The target is the CRISPR-associated protein Cas2 from Rhizobiaceae: MPPFILTFELVKKESAPLYRPLFRDLMRHGAHKYQLSCWLVNVANTAAEVHDYYQRFLLENDRLMVSELTHNHKHERYHKDTDSWIEANPPFR
The binder is an antibody Fv, and its starting heavy and light chains are: VH: EVQLVESGGGLVQPGGSLRLSCAASGFTVSDHYMHWVRQAPGKGLEWVAVVATDLGITNYADSVKGRFTISADTSKNTAYLQMNSLRAEDTAVYYCSREDLGMLGRLVYWGQGTLVTVSS VL: DIQMTQSPSSLSASVGDRVTITCRASQDNSYSFAWYQQKPGKAPKLLIYSATTLQSGVPSRFSGSRSGTDFTLTISSLQPEDFATYYCQQVSFSTQIYTFGQGTKVEIK

Predicted complex (target, then binder):
Amino acid sequence: MPPFILTFELVKKESAPLYRPLFRDLMRHGAHKYQLSCWLVNVANTAAEVHDYYQRFLLENDRLMVSELTHNHKHERYHKDTDSWIEANPPFR
Amino acid sequence: EVQLVESGGGLVQPGGSLRLSCAASGFTVSDHYMHWVRQAPGKGLEWVAVVATDLGITNYADSVKGRFTISADTSKNTAYLQMNSLRAEDTAVYYCSREDLGMLGRLVYWGQGTLVTVSS
Amino acid sequence: DIQMTQSPSSLSASVGDRVTITCRASQDNSYSFAWYQQKPGKAPKLLIYSATTLQSGVPSRFSGSRSGTDFTLTISSLQPEDFATYYCQQVSFSTQIYTFGQGTKVEIK
């Protein structure tokens, strides 16, 4: 299963009750929040399928981008939990 | 291991009601998308309904909307299909199915089915 | 409303034949697409998901392809255990509606 980067811009606060299903779903898929409004998720789908799936949890003016995480990435000053997550869910390419 | 066992099928008159049960084991029903899919005798598969209790999600095929209600009871680890205002065209084997967590939108786990017959 | 038109409705083939089953979606949308196999008296079994990806444990003689709204399941060398009915299926994540094709019954001569 390839890991995906999900980034979103929400028109309401993340704490708004209408977003609760979004974050519950991310958590049950074992997704990892690595920055504000930036998550990693590992599912056996295409990026387009992941985008369309999570878009239904969002409001009309919310923004969402989904991209596959590859070995060609760099990160610094992240928590140890992010490194552990990527190690457990490594890129395919 | 994931197991799904449907029950509650039987003979019912048109206009009647019936409640199907899907007893789950090996996972917690409220943590997953649970589905009902039916198959009329000699016919193809027809998706009926979906529930994800922890997400507050339900949806239905147009053919059953307003007549059928899908739900799940976490304390009994069971999904249900309440069928009201039954019609002859609702006669089918009803399967319970669960989506796979690693594979969005995919019906990977299935029960054996339970037969519902709607006839005078 | 998305319609899934599957063809043929049935076919007869010999062991070793290449078998091709086609499914057409009525609209060219970003839908998730799958193929299922069902044997008599049994629940369906997932074969192909995301149009082209083999499910774990499915023999490599099965393959899927997509060209626009046309989706094809191919069995490169038909085996006796492949005698079954095959269904295409789509899901629209935006509407959360699942739609199956009408099915293709594959009979071995």
């Amino acid at each position: 299963m390839p890991p995906f980067i999900l980034t979103f811009e929400l028109v309401k606060k993340e704490s708004a009750p209408l977003y609760r299903p979004l974050f519950r779903d991310l958590m049950r898929h074992g997704a990892h929040k690595y920055q504000l409004s930036c998550w990693l998720v590992n599912v056996a789908n295409t990026a387009a399928e992941v985008h369309d799936y999570y878009q239904r949890f969002l409001l009309e003016n919310d923004r969402l981008m989904v991209s596959e995480l590859t070995h060609n990435h760099k990160h610094e000053r992240y928590h140890k939990d992010t490194d552990s997550w990527i190690e457990a869910n490594p890129p395919f390419r | 291991e994931v197991q799904l066992v449907e029950s509650g099928g039987g003979l019912v008159q048109p206009g009647g009601s019936l409640r199907l049960s899907c007893a789950a084991s090996g996972f917690t029903v409220s943590d997953h998308y649970m589905h009902w899919v039916r198959q009329a005798p000699g016919k193809g598969l027809e998706w009926v309904a979906v529930v994800a209790t922890d997400l507050g999600i339900t949806n239905y095929a147009d053919s059953v909307k307003g007549r059928f209600t899908i739900s799940a009871d976490t304390s009994k680890n069971t999904a249900y299909l309440q069928m009201n205002s039954l019609r002859a065209e609702d006669t089918a084997v009803y399967y319970c199915s669960r989506e796979d967590l690693g594979m969005l939108g995919r019906l990977v786990y299935w029960g054996q089915g339970t037969l519902v017959t709607v006839s005078s | 409303d998305i319609q899934m038109t599957q063809s043929p409705s049935s076919l007869s083939a010999s062991v070793g034949d290449r078998v091709t089953i086609t499914c057409r979606a009525s609209q060219d949308n970003s839908y998730s697409f799958a193929w299922y196999q069902q044997k008599p008296g049994k629940a369906p079994k997932l074969l192909i998901y995301s149009a082209t990806t083999l499910q774990s444990g499915v023999p490599s003689r099965f393959s899927g392809s997509r060209s626009g709204t046309d989706f094809t399941l191919t069995i490169s060398s038909l085996q006796p255990e492949d005698f079954a009915t095959y269904y295409c299926q789509q899901v629209s994540f935006s509407t959360q509606i699942y739609t199956f094709g009408q099915g293709t019954k594959v009979e071995i001569k």

Cas2 works with Cas1 when bacteria store fragments of foreign DNA as CRISPR memory. Residues are numbered sequentially along each chain shown, so antibody numbers don't follow a standard scheme. All structures here are models, and every verdict on binding is a computed prediction, not a measurement.

The site on the target is built mostly from two helical stretches, P21 to H29 and E49 to F57, with the loop V43 to T46 and the N-terminal M1 beside them. It mixes greasy surface (P21, V43, V50, Y53, F57) with positive charge (R24, R28, R56) and negative charge (D25, E49, D52). In the starting model, heavy L55 and I57 cover the helices, heavy L104 sits among H29, V43, N45, V50 and Y53, and heavy R106 forms a salt bridge with E49. The light chain reaches E49, D52, Y53 and R56, with its Y49 against A44. Each design below is compared with the current lead, which at first is the starting antibody.

The first design carries heavy G102S, in CDR-H3. Think of G102S as a predicted upgrade to binding, and it becomes the current lead. G102 offers the target only a backbone-to-backbone H-bond with A44. S102 keeps that bond and adds a side chain that rests against M1. The extra contact probably helps, although light Q96 loses its H-bond to target R56.

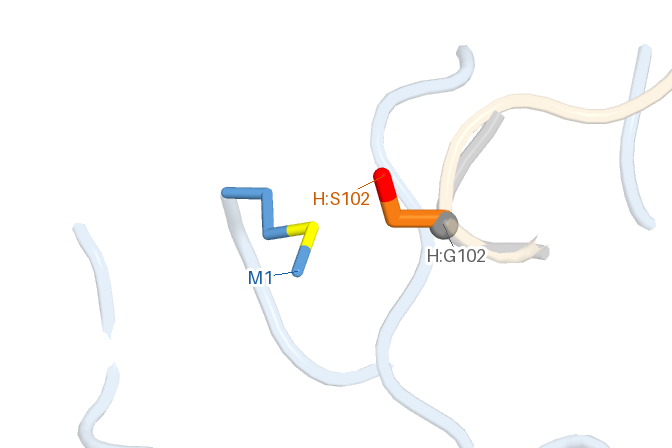
Heavy G102S beside target M1, with the old side chain in gray, the new one in orange and the target in blue. Here and below, any dashes link polar atoms that lie close in one sampled model; the description keeps to bonds found in a majority of the models.

The next design pairs heavy T53A, in CDR-H2, with heavy S102E. In the model, the pair renders the binder less sticky toward the target, and the current lead stays. Residue 53 has no steady target contact before or after. E102 still touches M1 and keeps the backbone bond to A44, while light Y49 loses its packing on A44. That loss may contribute, but the two changes can't be separated.

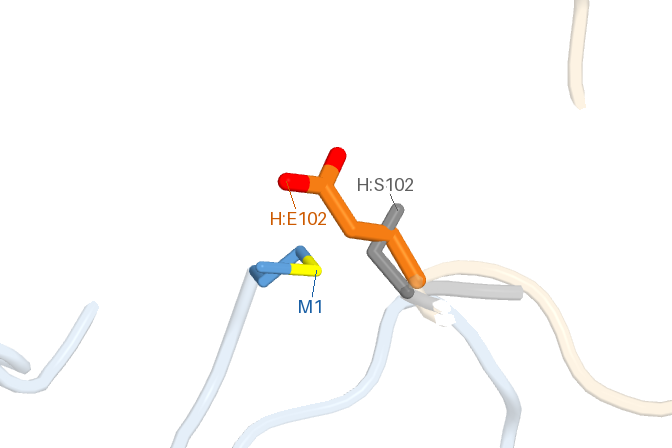
Heavy S102E beside target M1.

Now two light-chain changes come together: Y49R, in the framework, and T95S, in CDR-L3. Comment attached to Y49R plus T95S: predicted to help binding, so both are carried forward. Y49 lays its ring on A44, whereas the R49 side chain makes an H-bond to the A44 backbone. T95 only grazes R56, and S95 has no steady contact. The new polar contact at 49 is the likelier source of the gain, though nothing isolates it.

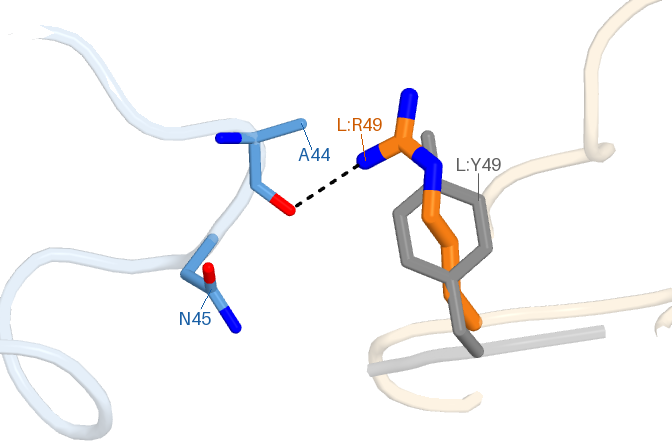
Light Y49R near target A44 and N45.

Light S30G, in CDR-L1, is tried alone. Predicted binding affinity following S30G turns out about unchanged, and the current lead stays. S30 makes slight contact with D52, which G30, having no side chain, gives up. In exchange, light F93 and S94 in CDR-L3 pick up H-bonds to the same D52. These shifts may simply offset each other.

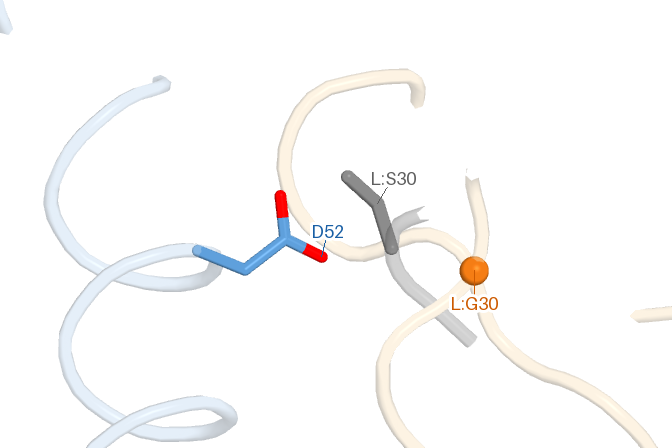
Light S30G near target D52.

Heavy Y33E, in CDR-H1, is combined with heavy I57Y, in CDR-H2. Think of the pair as a predicted downgrade to binding; the current lead stays. Y33 packs on R28 and Y53 and H-bonds to Y53. E33 trades all of that for a salt bridge with R56. Y57 still packs on R56 and adds an H-bond to it, but no longer packs on F57. One salt bridge probably doesn't repay the lost aromatic packing, though this pair alone can't say which change costs more.

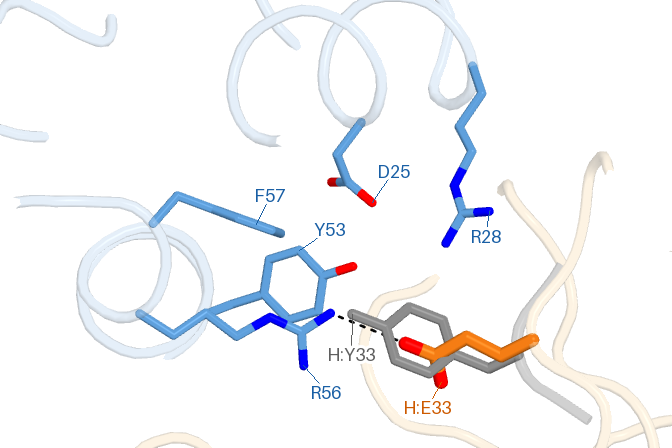
Heavy Y33E among target D25, R28, Y53, R56 and F57.

Heavy L104R swaps a greasy CDR-H3 side chain for a long, positively charged one. In the model, it renders the binder less sticky toward the target, and the current lead stays. L104 packs on H29, V43, N45, V50 and Y53. R104 keeps only the packing on Y53 and the backbone H-bond to N45, and it brings its charge close to R28, which is also positive. Lost greasy contact and like-charge repulsion are the probable reasons; new H-bonds elsewhere, to H29 and D52, don't make up for them.

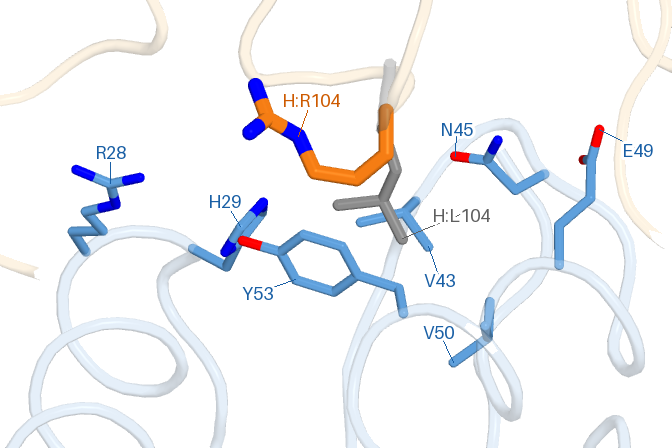
Heavy L104R among target R28, H29, V43, N45, E49, V50 and Y53.

Three changes arrive together: heavy D100S and S102E, both in CDR-H3, and light R49N. Comment attached to the trio: predicted to help binding, and all three join the current lead. Residue 100 has no steady target contact either way. E102 repeats the contacts of S102, touching M1 and bonding backbone to backbone with A44. N49, shorter and uncharged, still makes its side-chain H-bond to the A44 backbone. Heavy D54 loses its salt bridge with R28, so the listed contacts don't explain the gain. The result does show that E102 can sit in a better design, despite its earlier showing alongside T53A.

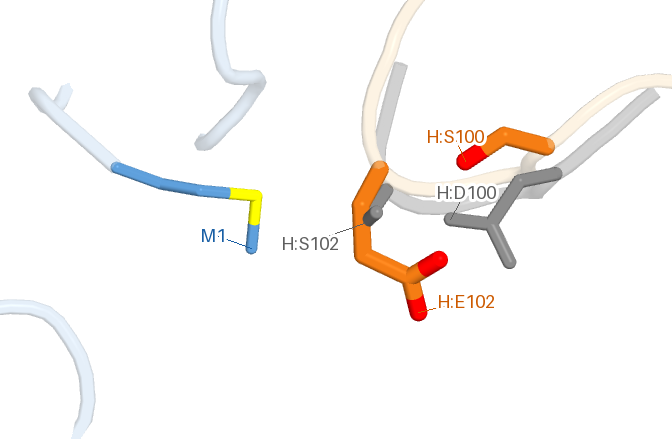
Heavy S102E and D100S near target M1.

Heavy L55F, in CDR-H2, puts an aromatic ring where a branched aliphatic chain was. Predicted binding affinity following L55F turns out about unchanged, and the current lead stays. L55 packs on P21, R24, D25 and F57. F55 keeps the last three, gives up P21 and gains R28, while heavy Y33 loses its H-bond to Y53. Either greasy side chain seems able to cover this patch.

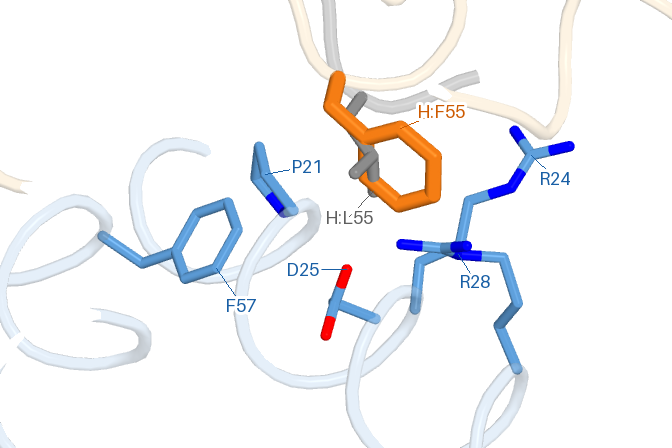
Heavy L55F among target P21, R24, D25, R28 and F57.

Heavy I57Y returns, this time by itself. Think of it as a predicted neutral change for binding; the current lead stays. I57 packs on R56 and F57, and Y57 here holds neither steadily. Around it, heavy Y33 gains an H-bond to R56 and heavy D54 regains its salt bridge with R28, which may balance the loss. This also hints that Y33E did most of the harm in the earlier pair, although the lead has changed since then.

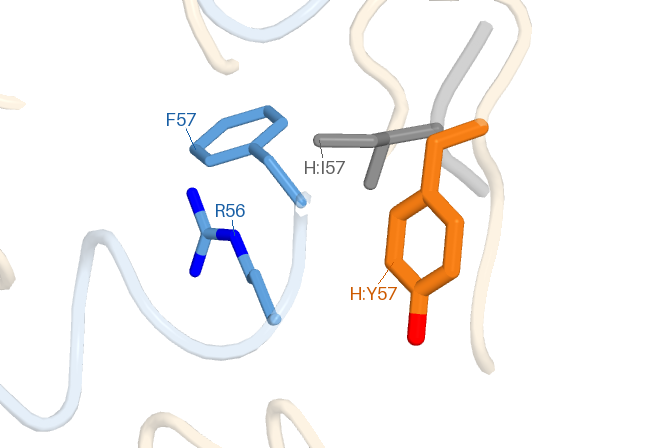
Heavy I57Y near target R56 and F57.

Heavy Y33F comes with heavy I57L. In the model, the two render the binder no more or less sticky toward the target, and the current lead stays. F33 lacks the hydroxyl, so the H-bond to Y53 goes, and its ring now packs on R28 and R56. L57 keeps F57 but not R56. Both replacements stay greasy and similar in size, which probably explains the small effect.

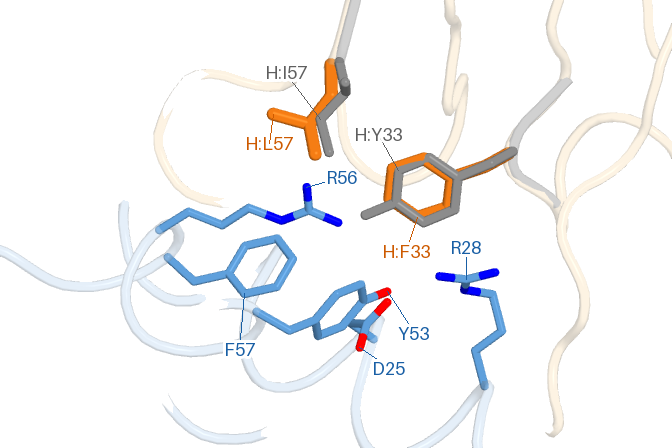
Heavy Y33F and I57L among target D25, R28, Y53, R56 and F57.

Heavy Y33F appears again, now with heavy L104H and light S92Q, in CDR-L3. Comment attached to this trio: predicted to hurt binding, so the current lead stays. F33 packs on Y53 alone. H104 keeps most of the contacts of L104 but loses V50, and Q92 drops a slight touch on D52. Since Y33F sat in a neutral pair before, L104H is a reasonable suspect, its ring being more polar than leucine, but S92Q can't be cleared.

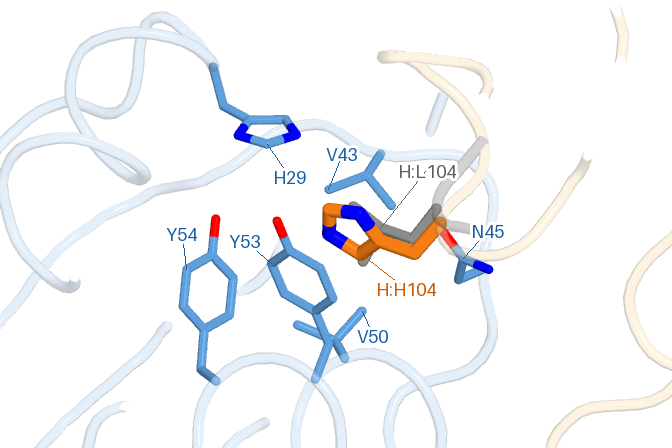
Heavy L104H among target H29, V43, N45, V50, Y53 and Y54.

Light S32R, in CDR-L1, is a single change from a small side chain to a long, charged one. Predicted binding affinity following S32R turns out about unchanged, and the current lead stays. S32 packs on E49 and H-bonds to it. R32 packs on T46 instead and holds E49 through its backbone. Light S30 and Y31 gain contacts nearby, while light S50 loses its H-bond to E49, so gains and losses roughly cancel.

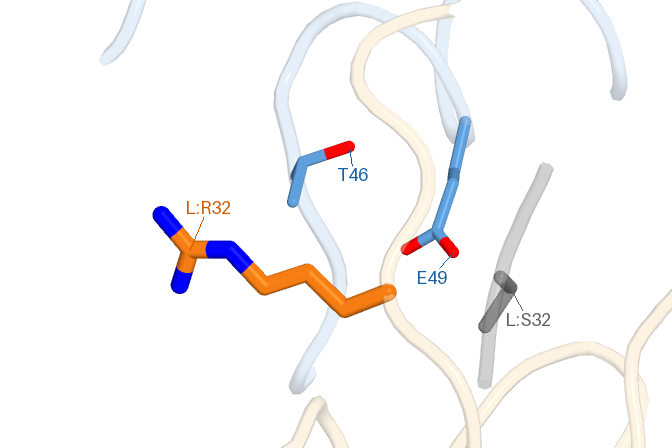
Light S32R near target T46 and E49, with the old binder laid onto the new pose.

Heavy H32W, in CDR-H1, is joined by light N49W and light S92R. Think of the trio as a large predicted downgrade to binding; the current lead stays. W32 and R92 touch the target as lightly as the residues they replace, at R28 and D52. W49 packs on A44 but loses the side-chain H-bond to its backbone. That lost polar contact may matter, yet the contacts hardly account for so large a drop, and no single change can be blamed.

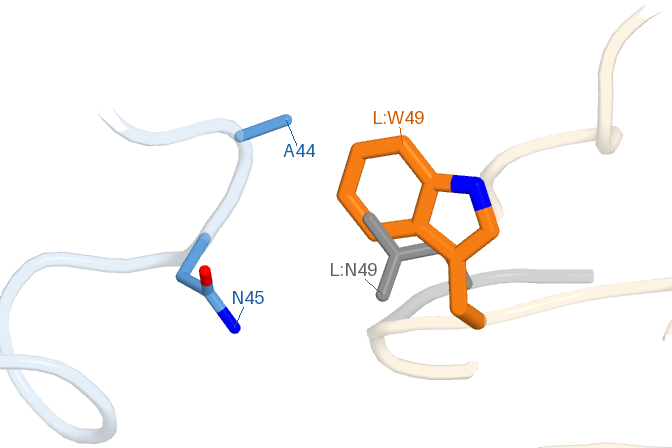
Light N49W near target A44 and N45.

Heavy D54W, in CDR-H2, is grouped with heavy L101N and M103Y, in CDR-H3. In the model, the group renders the binder less sticky toward the target, and the current lead stays. D54 makes a backbone H-bond to R24; W54 packs on R24 and R28 instead. N101 gains an H-bond to R28 and Y103 packs on A44, but heavy L55 loses R24 and D25. The bulky tryptophan may crowd L55, though the changes can't be told apart.

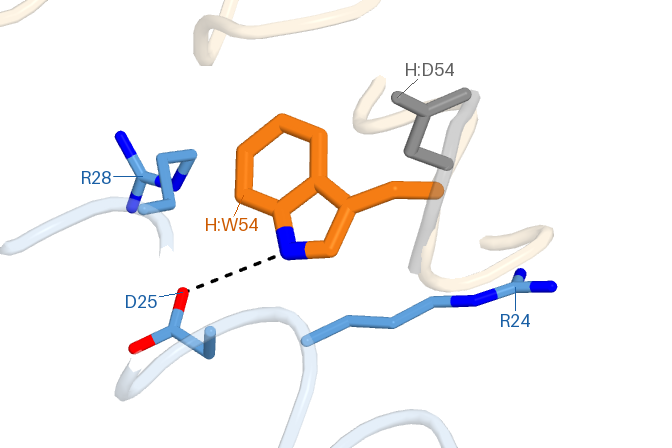
Heavy D54W near target R24, D25 and R28.

Heavy I57R is paired with heavy L101G. Comment attached to this pair: predicted to hurt binding, so the current lead stays. I57 packs on R56 and F57. R57 keeps F57 but sets its positive charge close to that of R56, a likely source of strain. G101 retains only a slight touch on H29, and its share of the loss is unknown.

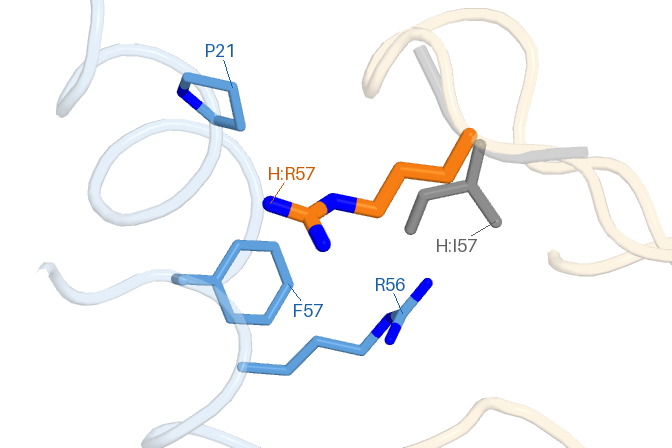
Heavy I57R near target P21, R56 and F57.

The best design overall is therefore the one carrying heavy D100S and G102E with light Y49N and T95S, predicted to bind far better than the starting antibody: VH: EVQLVESGGGLVQPGGSLRLSCAASGFTVSDHYMHWVRQAPGKGLEWVAVVATDLGITNYADSVKGRFTISADTSKNTAYLQMNSLRAEDTAVYYCSRESLEMLGRLVYWGQGTLVTVSS VL: DIQMTQSPSSLSASVGDRVTITCRASQDNSYSFAWYQQKPGKAPKLLINSATTLQSGVPSRFSGSRSGTDFTLTISSLQPEDFATYYCQQVSFSSQIYTFGQGTKVEIK

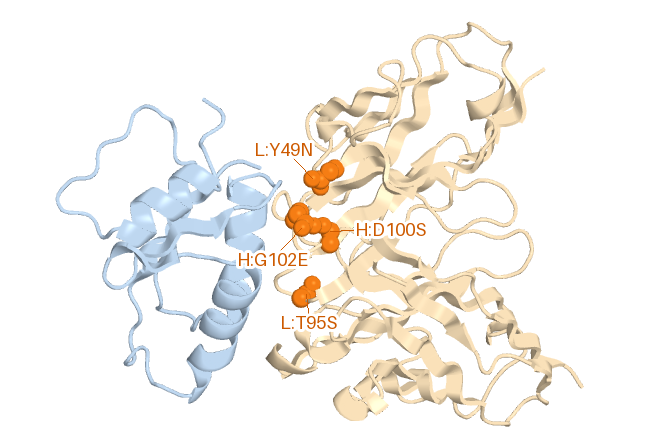
The whole final complex, with the target in pale blue, the binder in pale orange and the side chains that differ from the start as orange spheres.

For this target, the predictions favor a greasy core on the heavy chain. Position 104 wants leucine: arginine does worse there, and histidine falls in a losing group. Position 55 accepts leucine or phenylalanine. Position 57 tolerates isoleucine, tyrosine and, beside Y33F, leucine, while arginine next to R56 looks risky. Position 33 seems to want an aromatic ring, with glutamate the doubtful choice.

Around that core, small or polar groups do well. Heavy 102 gains from a side chain that reaches M1 while its backbone holds A44; serine does this, and glutamate can too. Light 49 favors a side chain that H-bonds to the A44 backbone, as arginine and asparagine do in the improved designs, over an aromatic ring. Light 32 is forgiving. Heavy R106 and light S50, both facing E49, were never varied, so their contacts are only worth keeping as a precaution.

The main things to avoid are extra positive charge near R28 or R56 and polar groups in the L104 pocket. Tryptophan at light 49 or heavy 54, and replacements of heavy L101, appear only in losing groups, so caution there is sensible but unproven.